The binder covers a surface of a RelE/ParE family type II toxin from Spirosoma where strands, loops and helical segments bring hydrophobic side chains together with several acidic ones. It is a 120-residue nanobody (VHH), numbered sequentially along its chain rather than by an antibody scheme. All structures and binding outcomes described here come from computation, and none from experiment.

Target sequence: MDGPNKFSVVLTEQADFDRDRIIDELIARKPTLGLQWLDAYEYTESLLANNPYMYQEHFLFARRAHLRKFPYTIYYVIDEINAIILITAVLHQRQDPTIILERLNIEF

Starting binder sequence: EVQLVESGGGLVQPGGSLTLSCAASGSTSNIGPMAWYRQAPGKKRELVAGIYYSGETNYMDSVKGRFTISRDNAKNSVYLQMNSLRAEDTAVYYCAAAQRTPSGKYHNYWGQGTLVTVSS

Structure prediction before any mutation:
Amino acid sequence: MDGPNKFSVVLTEQADFDRDRIIDELIARKPTLGLQWLDAYEYTESLLANNPYMYQEHFLFARRAHLRKFPYTIYYVIDEINAIILITAVLHQRQDPTIILERLNIEF
Amino acid sequence: EVQLVESGGGLVQPGGSLTLSCAASGSTSNIGPMAWYRQAPGKKRELVAGIYYSGETNYMDSVKGRFTISRDNAKNSVYLQMNSLRAEDTAVYYCAAAQRTPSGKYHNYWGQGTLVTVSS
């Protein structure tokens, strides 16, 4: 019953680390912030699984999806052939987005 | 290793049309998205249009309605039909493609570019 548009979401080790770091930092400030952030993250992840094209490309096929209520952005690429969404970074919107180039091994 | 070779650039008058082509060769299995970028003198390289294996497309706003990207998956080729050309479309146009490795990394490839000049 899975439709052709449902994608599996996979995090790189670096993105997994990003998410853990953010949650730890928010819990240290106030435990409920970590739970609220995780809820916002999971909501956005579910939107990506259903329609990964809904967010704009940032650069060289990398796309970005902003979390609701929090100033964080999920960076991802779509592996359409294998129906995989690869989350490569979860960054605060003030962080330098050139981190994405290094994580995707992109060079000009 | 993938090599991208562009063709179809040239000199054209305002209001004219050109078709750019880009063919991928080499180890072309698992080429996913392909795109056209352009770079005018003194400016940063910018996305013009992109297309995924499924045919899903996107365009920069200034070219919507004038340019059409398409691809032939069997030939690993991407095309850019440019209509109603304007002087501001003058640039070197680059083909780009991404190829996924078994480890999940993306390798990005660029062509050498093809010059489009729109001038009366």

In the starting model, binder P33, A35 and A98 surround target F61, while framework residues Y37 and W110 rest against target L60. In CDR2, Y52 hydrogen bonds to target E57 and R63, and binder Y53 and S54 hydrogen bond to target E80. In CDR3, R100 forms a salt bridge with target D79, and Y106 lies against target V77 and D79.

The first variant, E to I at position 56 with K to E at position 105, is a keeper, predicted to bind better than the start. In CDR2, residue 56 lies against target Y53 before and after, and isoleucine plausibly suits that aromatic ring better than a charged side chain. Residue 105, in CDR3, has no stable target contact in either form. Neither edit can be credited alone, and both pass into the current lead.

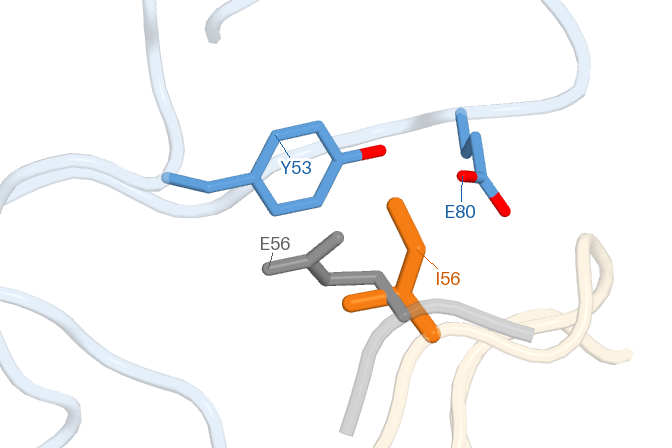
E to I at position 56 beside target Y53 and E80, with the old side chain in gray, the new one in orange and target residues in blue. These views use one predicted model apiece and draw its polar contacts as dashes; the text follows the consensus of the predictions, so the two can differ.

When introduced into the current lead, H to Q at position 107 has little effect on predicted binding. This CDR3 histidine rests on target N105, whereas glutamine only grazes target L104 and N105. The histidine contact appears to contribute little in this setting, and the edit is not retained.

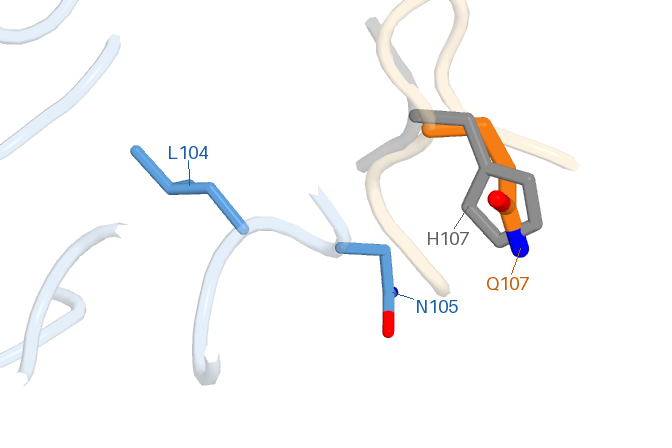
H to Q at position 107, with target L104 and N105.

For the variant with H to L at position 107, binding is expected to remain about the same. Leucine gives up the contact with target N105 and finds no lasting replacement, which again suggests that this contact is dispensable here. The current lead keeps its histidine.

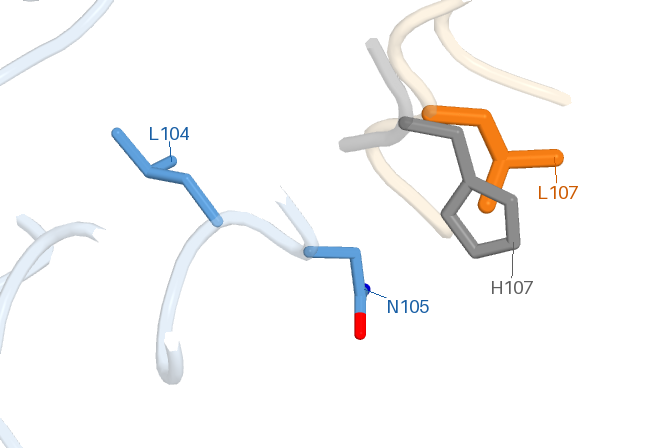
H to L at position 107, with target L104 and N105.

Predicted binding after I to W at position 31 and A to Y at position 97 is greatly reduced. Beforehand, I31 in CDR1 just brushes target I81, and A97 in CDR3 just brushes target F61. The variant cannot be placed reliably on the target, so its contacts are unknown. Either large aromatic side chain might distort its loop or crowd the interface, and both edits are discarded.

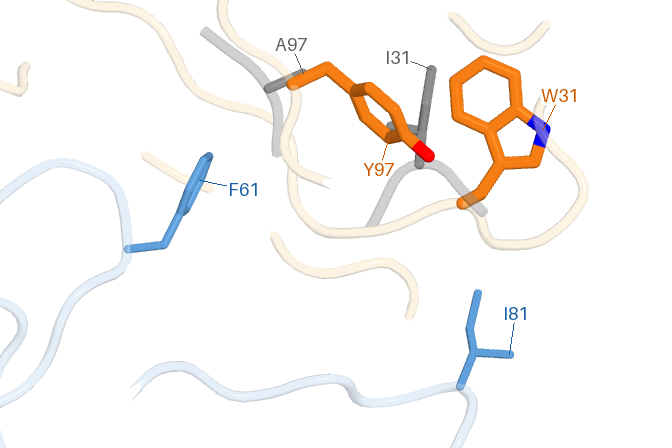
I to W at position 31 and A to Y at position 97, with target F61 and I81.

The variant with N to V at position 58 and Y to H at position 106 is dropped, as it is predicted to bind worse. Residue 58, in CDR2, trades a marginal contact with target E57 for one with R63. Histidine 106 touches target V77 and L104, as tyrosine does in the current lead. A smaller, more polar ring may cover these hydrophobic residues less well, but the valine could also be responsible.

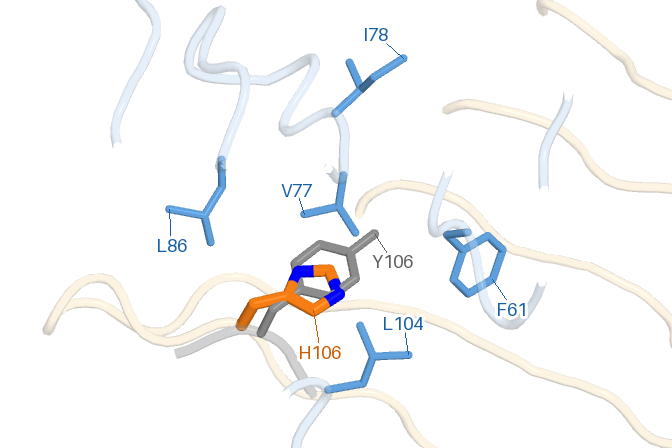
Y to H at position 106, with target F61, V77, I78, L86 and L104.

Introducing G to L at position 32 impairs modelled binding. This CDR1 glycine scarcely reaches target I81, while leucine lies against both D79 and I81. The added contact evidently does not pay, perhaps because leucine shields a carboxylate from water or because the loop needs the backbone freedom of glycine. G32 stays.

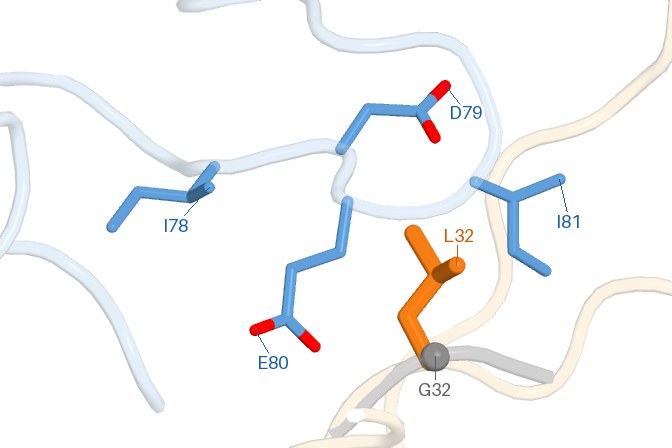
G to L at position 32, with target I78, D79, E80 and I81.

With R to N at position 100, binding is predicted to persist essentially unchanged. The salt bridge from this CDR3 arginine to target D79 gives way to a hydrogen bond from asparagine, which also stays in contact with D79. A neutral donor thus seems an adequate partner for the carboxylate. With nothing gained, the current lead retains R100.

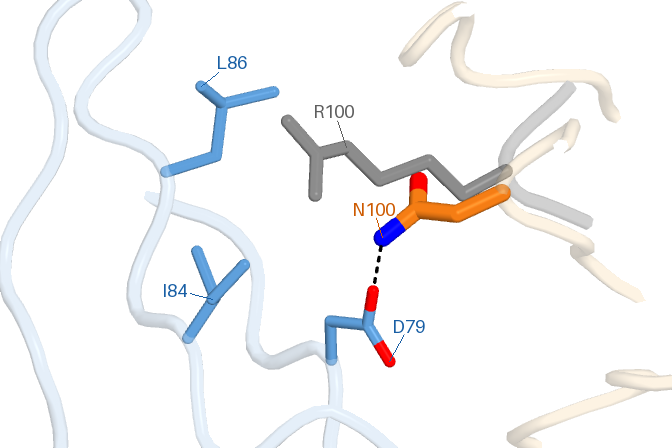
R to N at position 100, with target D79, I84 and L86.

Computed binding after A to L at position 96 is reduced. In the current lead, this alanine at the base of CDR3 sits against target F61, and with leucine the model settles on no dependable arrangement of the complex. The site may have room for little more than a methyl group, so A96 remains.

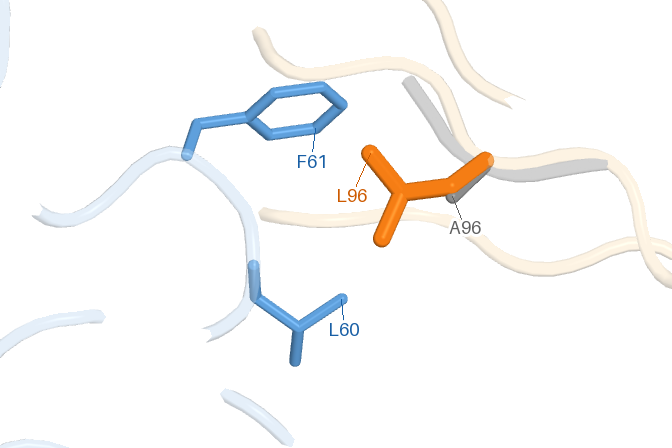
A to L at position 96, with the variant laid onto the earlier design's pose beside target L60 and F61.

The variant with A to E at position 98 brings no predicted gain or loss. Both residues contact target F61. Elsewhere, binder N30 gains a hydrogen bond to target N82, binder Y106 leaves target V77 to contact and hydrogen bond with D79, and binder R100 loses its packing against D79. These changes may offset one another, or the cost of a charge beside an aromatic ring. The edit is not kept.

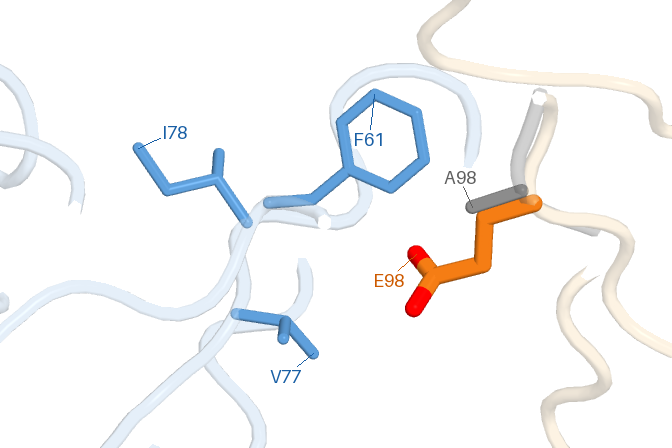
A to E at position 98, with target F61, V77 and I78.

When made in the current lead, N to Q at position 108 weakens predicted binding. This CDR3 asparagine fits against target L60 and I106, whereas glutamine meets F61 and I106. The amide chemistry is the same, so the extra methylene probably carries the side chain away from a better fit at L60. N108 is retained.

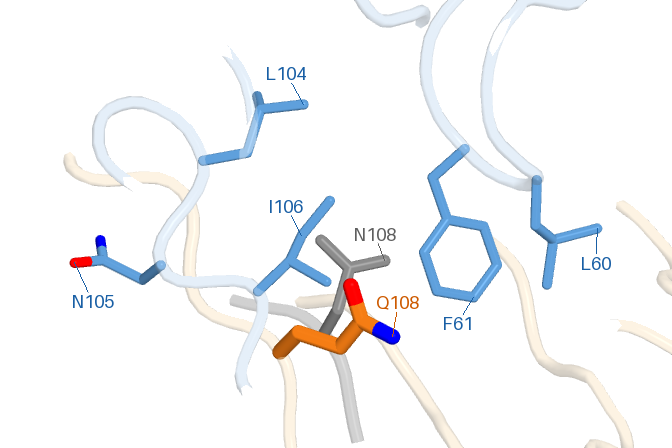
N to Q at position 108, with target L60, F61, L104, N105 and I106.

For the variant with Y to K at position 52, binding is expected to stay about level. The tyrosine contacts target Y53, I78 and E80 and hydrogen bonds to E57 and R63. Lysine instead lies against target E107 and F108, with the binder docked differently. The tie therefore compares two binding modes and does not show that lysine can do the job of tyrosine. The current lead is unchanged.

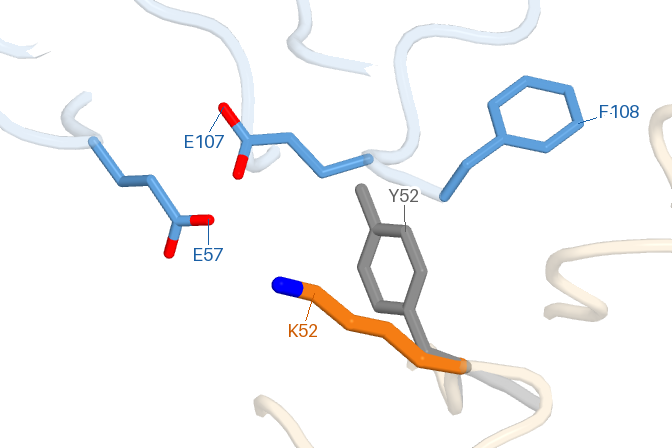
Y to K at position 52, with the old binder laid onto the new pose beside target E57, E107 and F108.

Predicted binding after A to L at position 98 is improved. Leucine keeps the contact with target F61 and extends to V77. As with glutamate here, binder N30 and Y106 gain hydrogen bonds to target N82 and D79, respectively, while Y106 leaves V77 and R100 loses its packing on D79. Since that rearrangement brings no net benefit with glutamate, the gain likely comes from a nonpolar side chain bridging F61 and V77. This variant becomes the current lead.

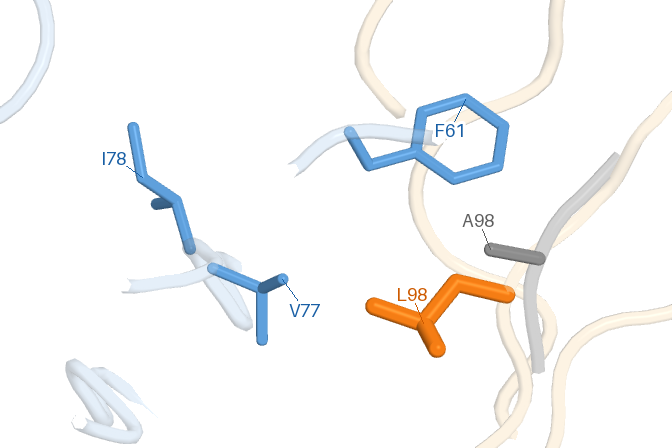
A to L at position 98, with target F61, V77 and I78.

The variant with Y to F at position 106 is dropped, with far worse predicted binding. Tyrosine touches target D79 and L86 and hydrogen bonds to D79. Phenylalanine, lacking the hydroxyl, settles among target V77, L86 and L104. Binder R100 regains its packing on D79, but binder N30 loses its bond to target N82, and W110 its contact with target F59. The hydroxyl appears to anchor the ring in a way that hydrophobic contact cannot replace.

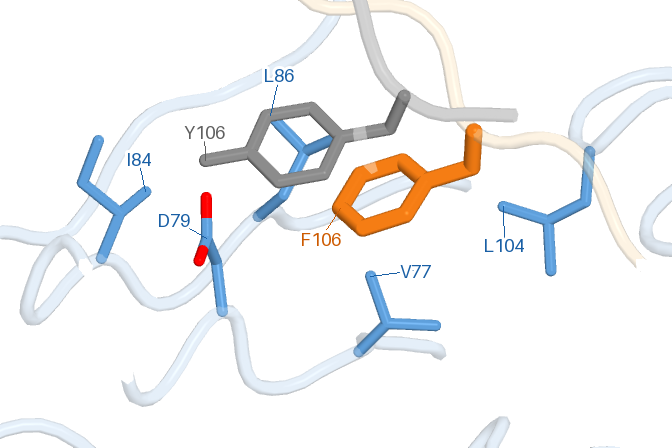
Y to F at position 106, with target V77, D79, I84, L86 and L104.

Introducing E to K at position 105, which restores the starting residue, improves modelled binding. Glutamate makes no stable contact, whereas lysine lies against E107 and F108 at the target's C terminus. Binder L98 and Y106 also gain contacts with F108, including a hydrogen bond between the Y106 and F108 backbones. A positive charge plausibly draws in this acidic tail. K105 has no such contacts at the start, so the benefit may depend on L98. The edit joins the current lead.

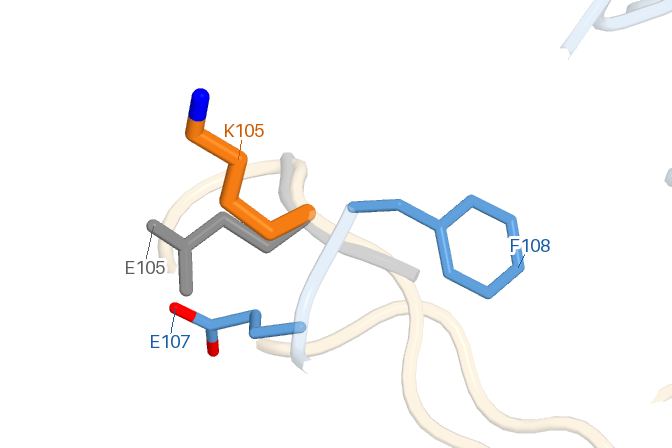
E to K at position 105, with target E107 and F108.

With Y to F at position 52, binding is predicted to deteriorate sharply. The ring still meets target Y53, I78 and E80, but the contact and hydrogen bond with R63 disappear. Binder L98 and Y106 also lose hold of target F108, and a new hydrogen bond from binder Y37 to target E57 does not compensate. In this binding mode the hydroxyl seems important for seating the binder, and Y52 stays.

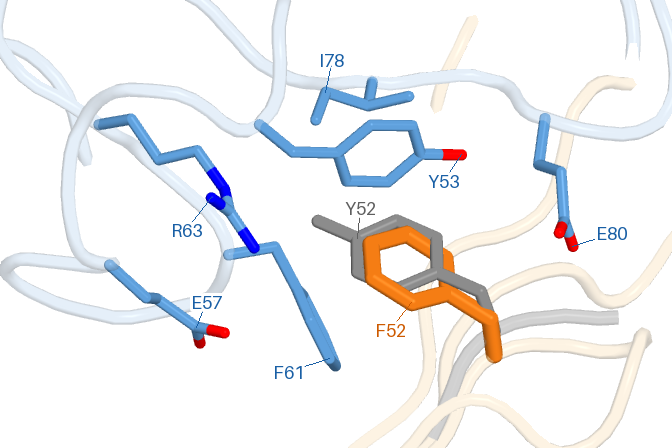
Y to F at position 52, with target Y53, E57, F61, R63, I78 and E80.

Computed binding after H to L at position 107, now made alongside L98 and K105, is reduced. Histidine here contacts target E107, and leucine contacts both N105 and E107. Binder Y37, N108 and W110 gain contacts, but K105 loses target E107 and F108, and L98 loses F108. The same edit is neutral in the earlier background, so histidine may matter only once its neighbors engage the target's tail. The edit is discarded.

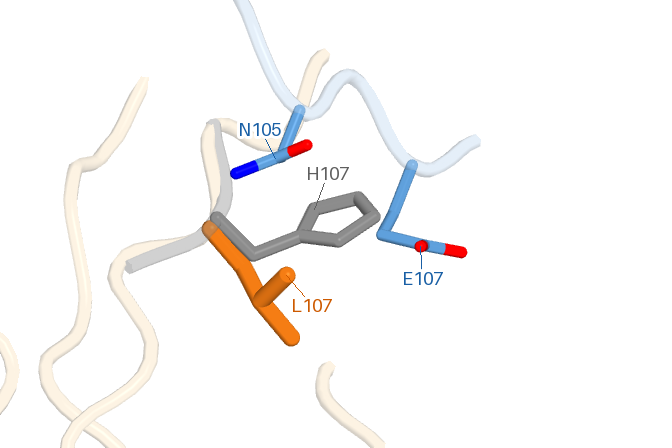
H to L at position 107, with target N105 and E107.

The variant with S to E at position 54 is dropped, as it is predicted to bind far worse. The backbone hydrogen bond to target E80 survives, but the serine side-chain bond is lost and glutamate lies directly against E80, where like charges probably repel. The hold on the target's tail also loosens, as binder L98 leaves F108, K105 leaves E107, and Y106 loses its backbone bond to F108.

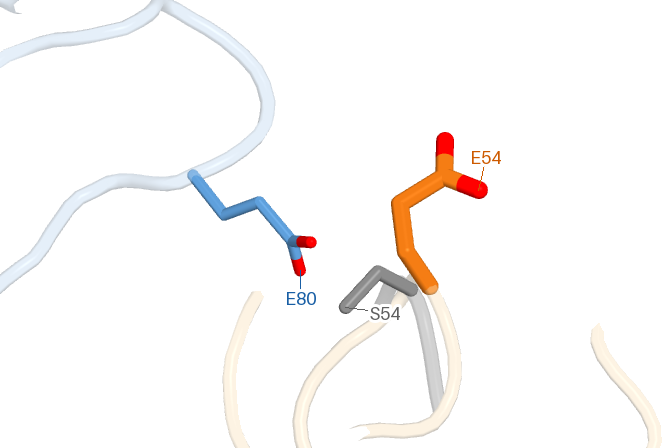
S to E at position 54, with target E80.

The best design overall carries E to I at position 56 and A to L at position 98, with lysine back at position 105. It is predicted to bind far better than the start, and its interface is modelled with confidence.

Final binder sequence: EVQLVESGGGLVQPGGSLTLSCAASGSTSNIGPMAWYRQAPGKKRELVAGIYYSGITNYMDSVKGRFTISRDNAKNSVYLQMNSLRAEDTAVYYCAALQRTPSGKYHNYWGQGTLVTVSS

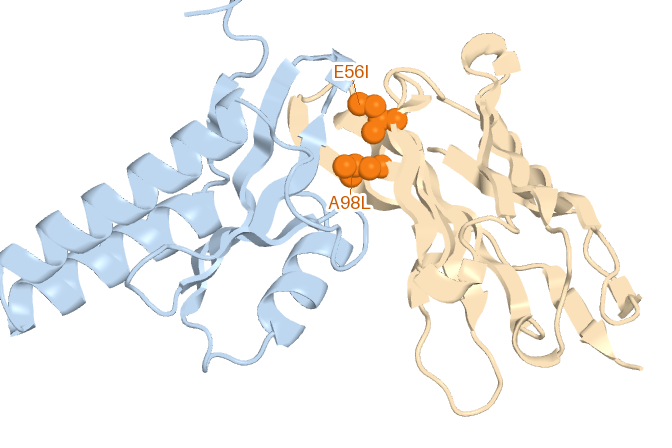
The whole final complex, with the target in pale blue, the binder in pale orange and the side chains that differ from the start as orange spheres.

For this target, the predictions favor a closely fitted hydrophobic center. Target F61 is enclosed by the small binder residues P33, A35 and A96, and by a leucine at 98 that also reaches target V77 and F108. Binder Y37 and W110 cover target F59 and L60, with asparagine preferred to glutamine at 108. Isoleucine at 56 appears to suit target Y53, although it is never tested alone.

Around this center, the predictions favor hydroxyl-bearing side chains: binder Y52 for target R63, S54 for target E80, and Y106 for target D79. The target's acidic tail is best met by lysine at 105, accompanied by histidine at 107, while position 100 tolerates a neutral donor in the background tested. They disfavor removing either tyrosine hydroxyl, placing an acid at 54 or 105, adding bulk at 32 or 96, and installing large aromatic residues at 31 and 97 together.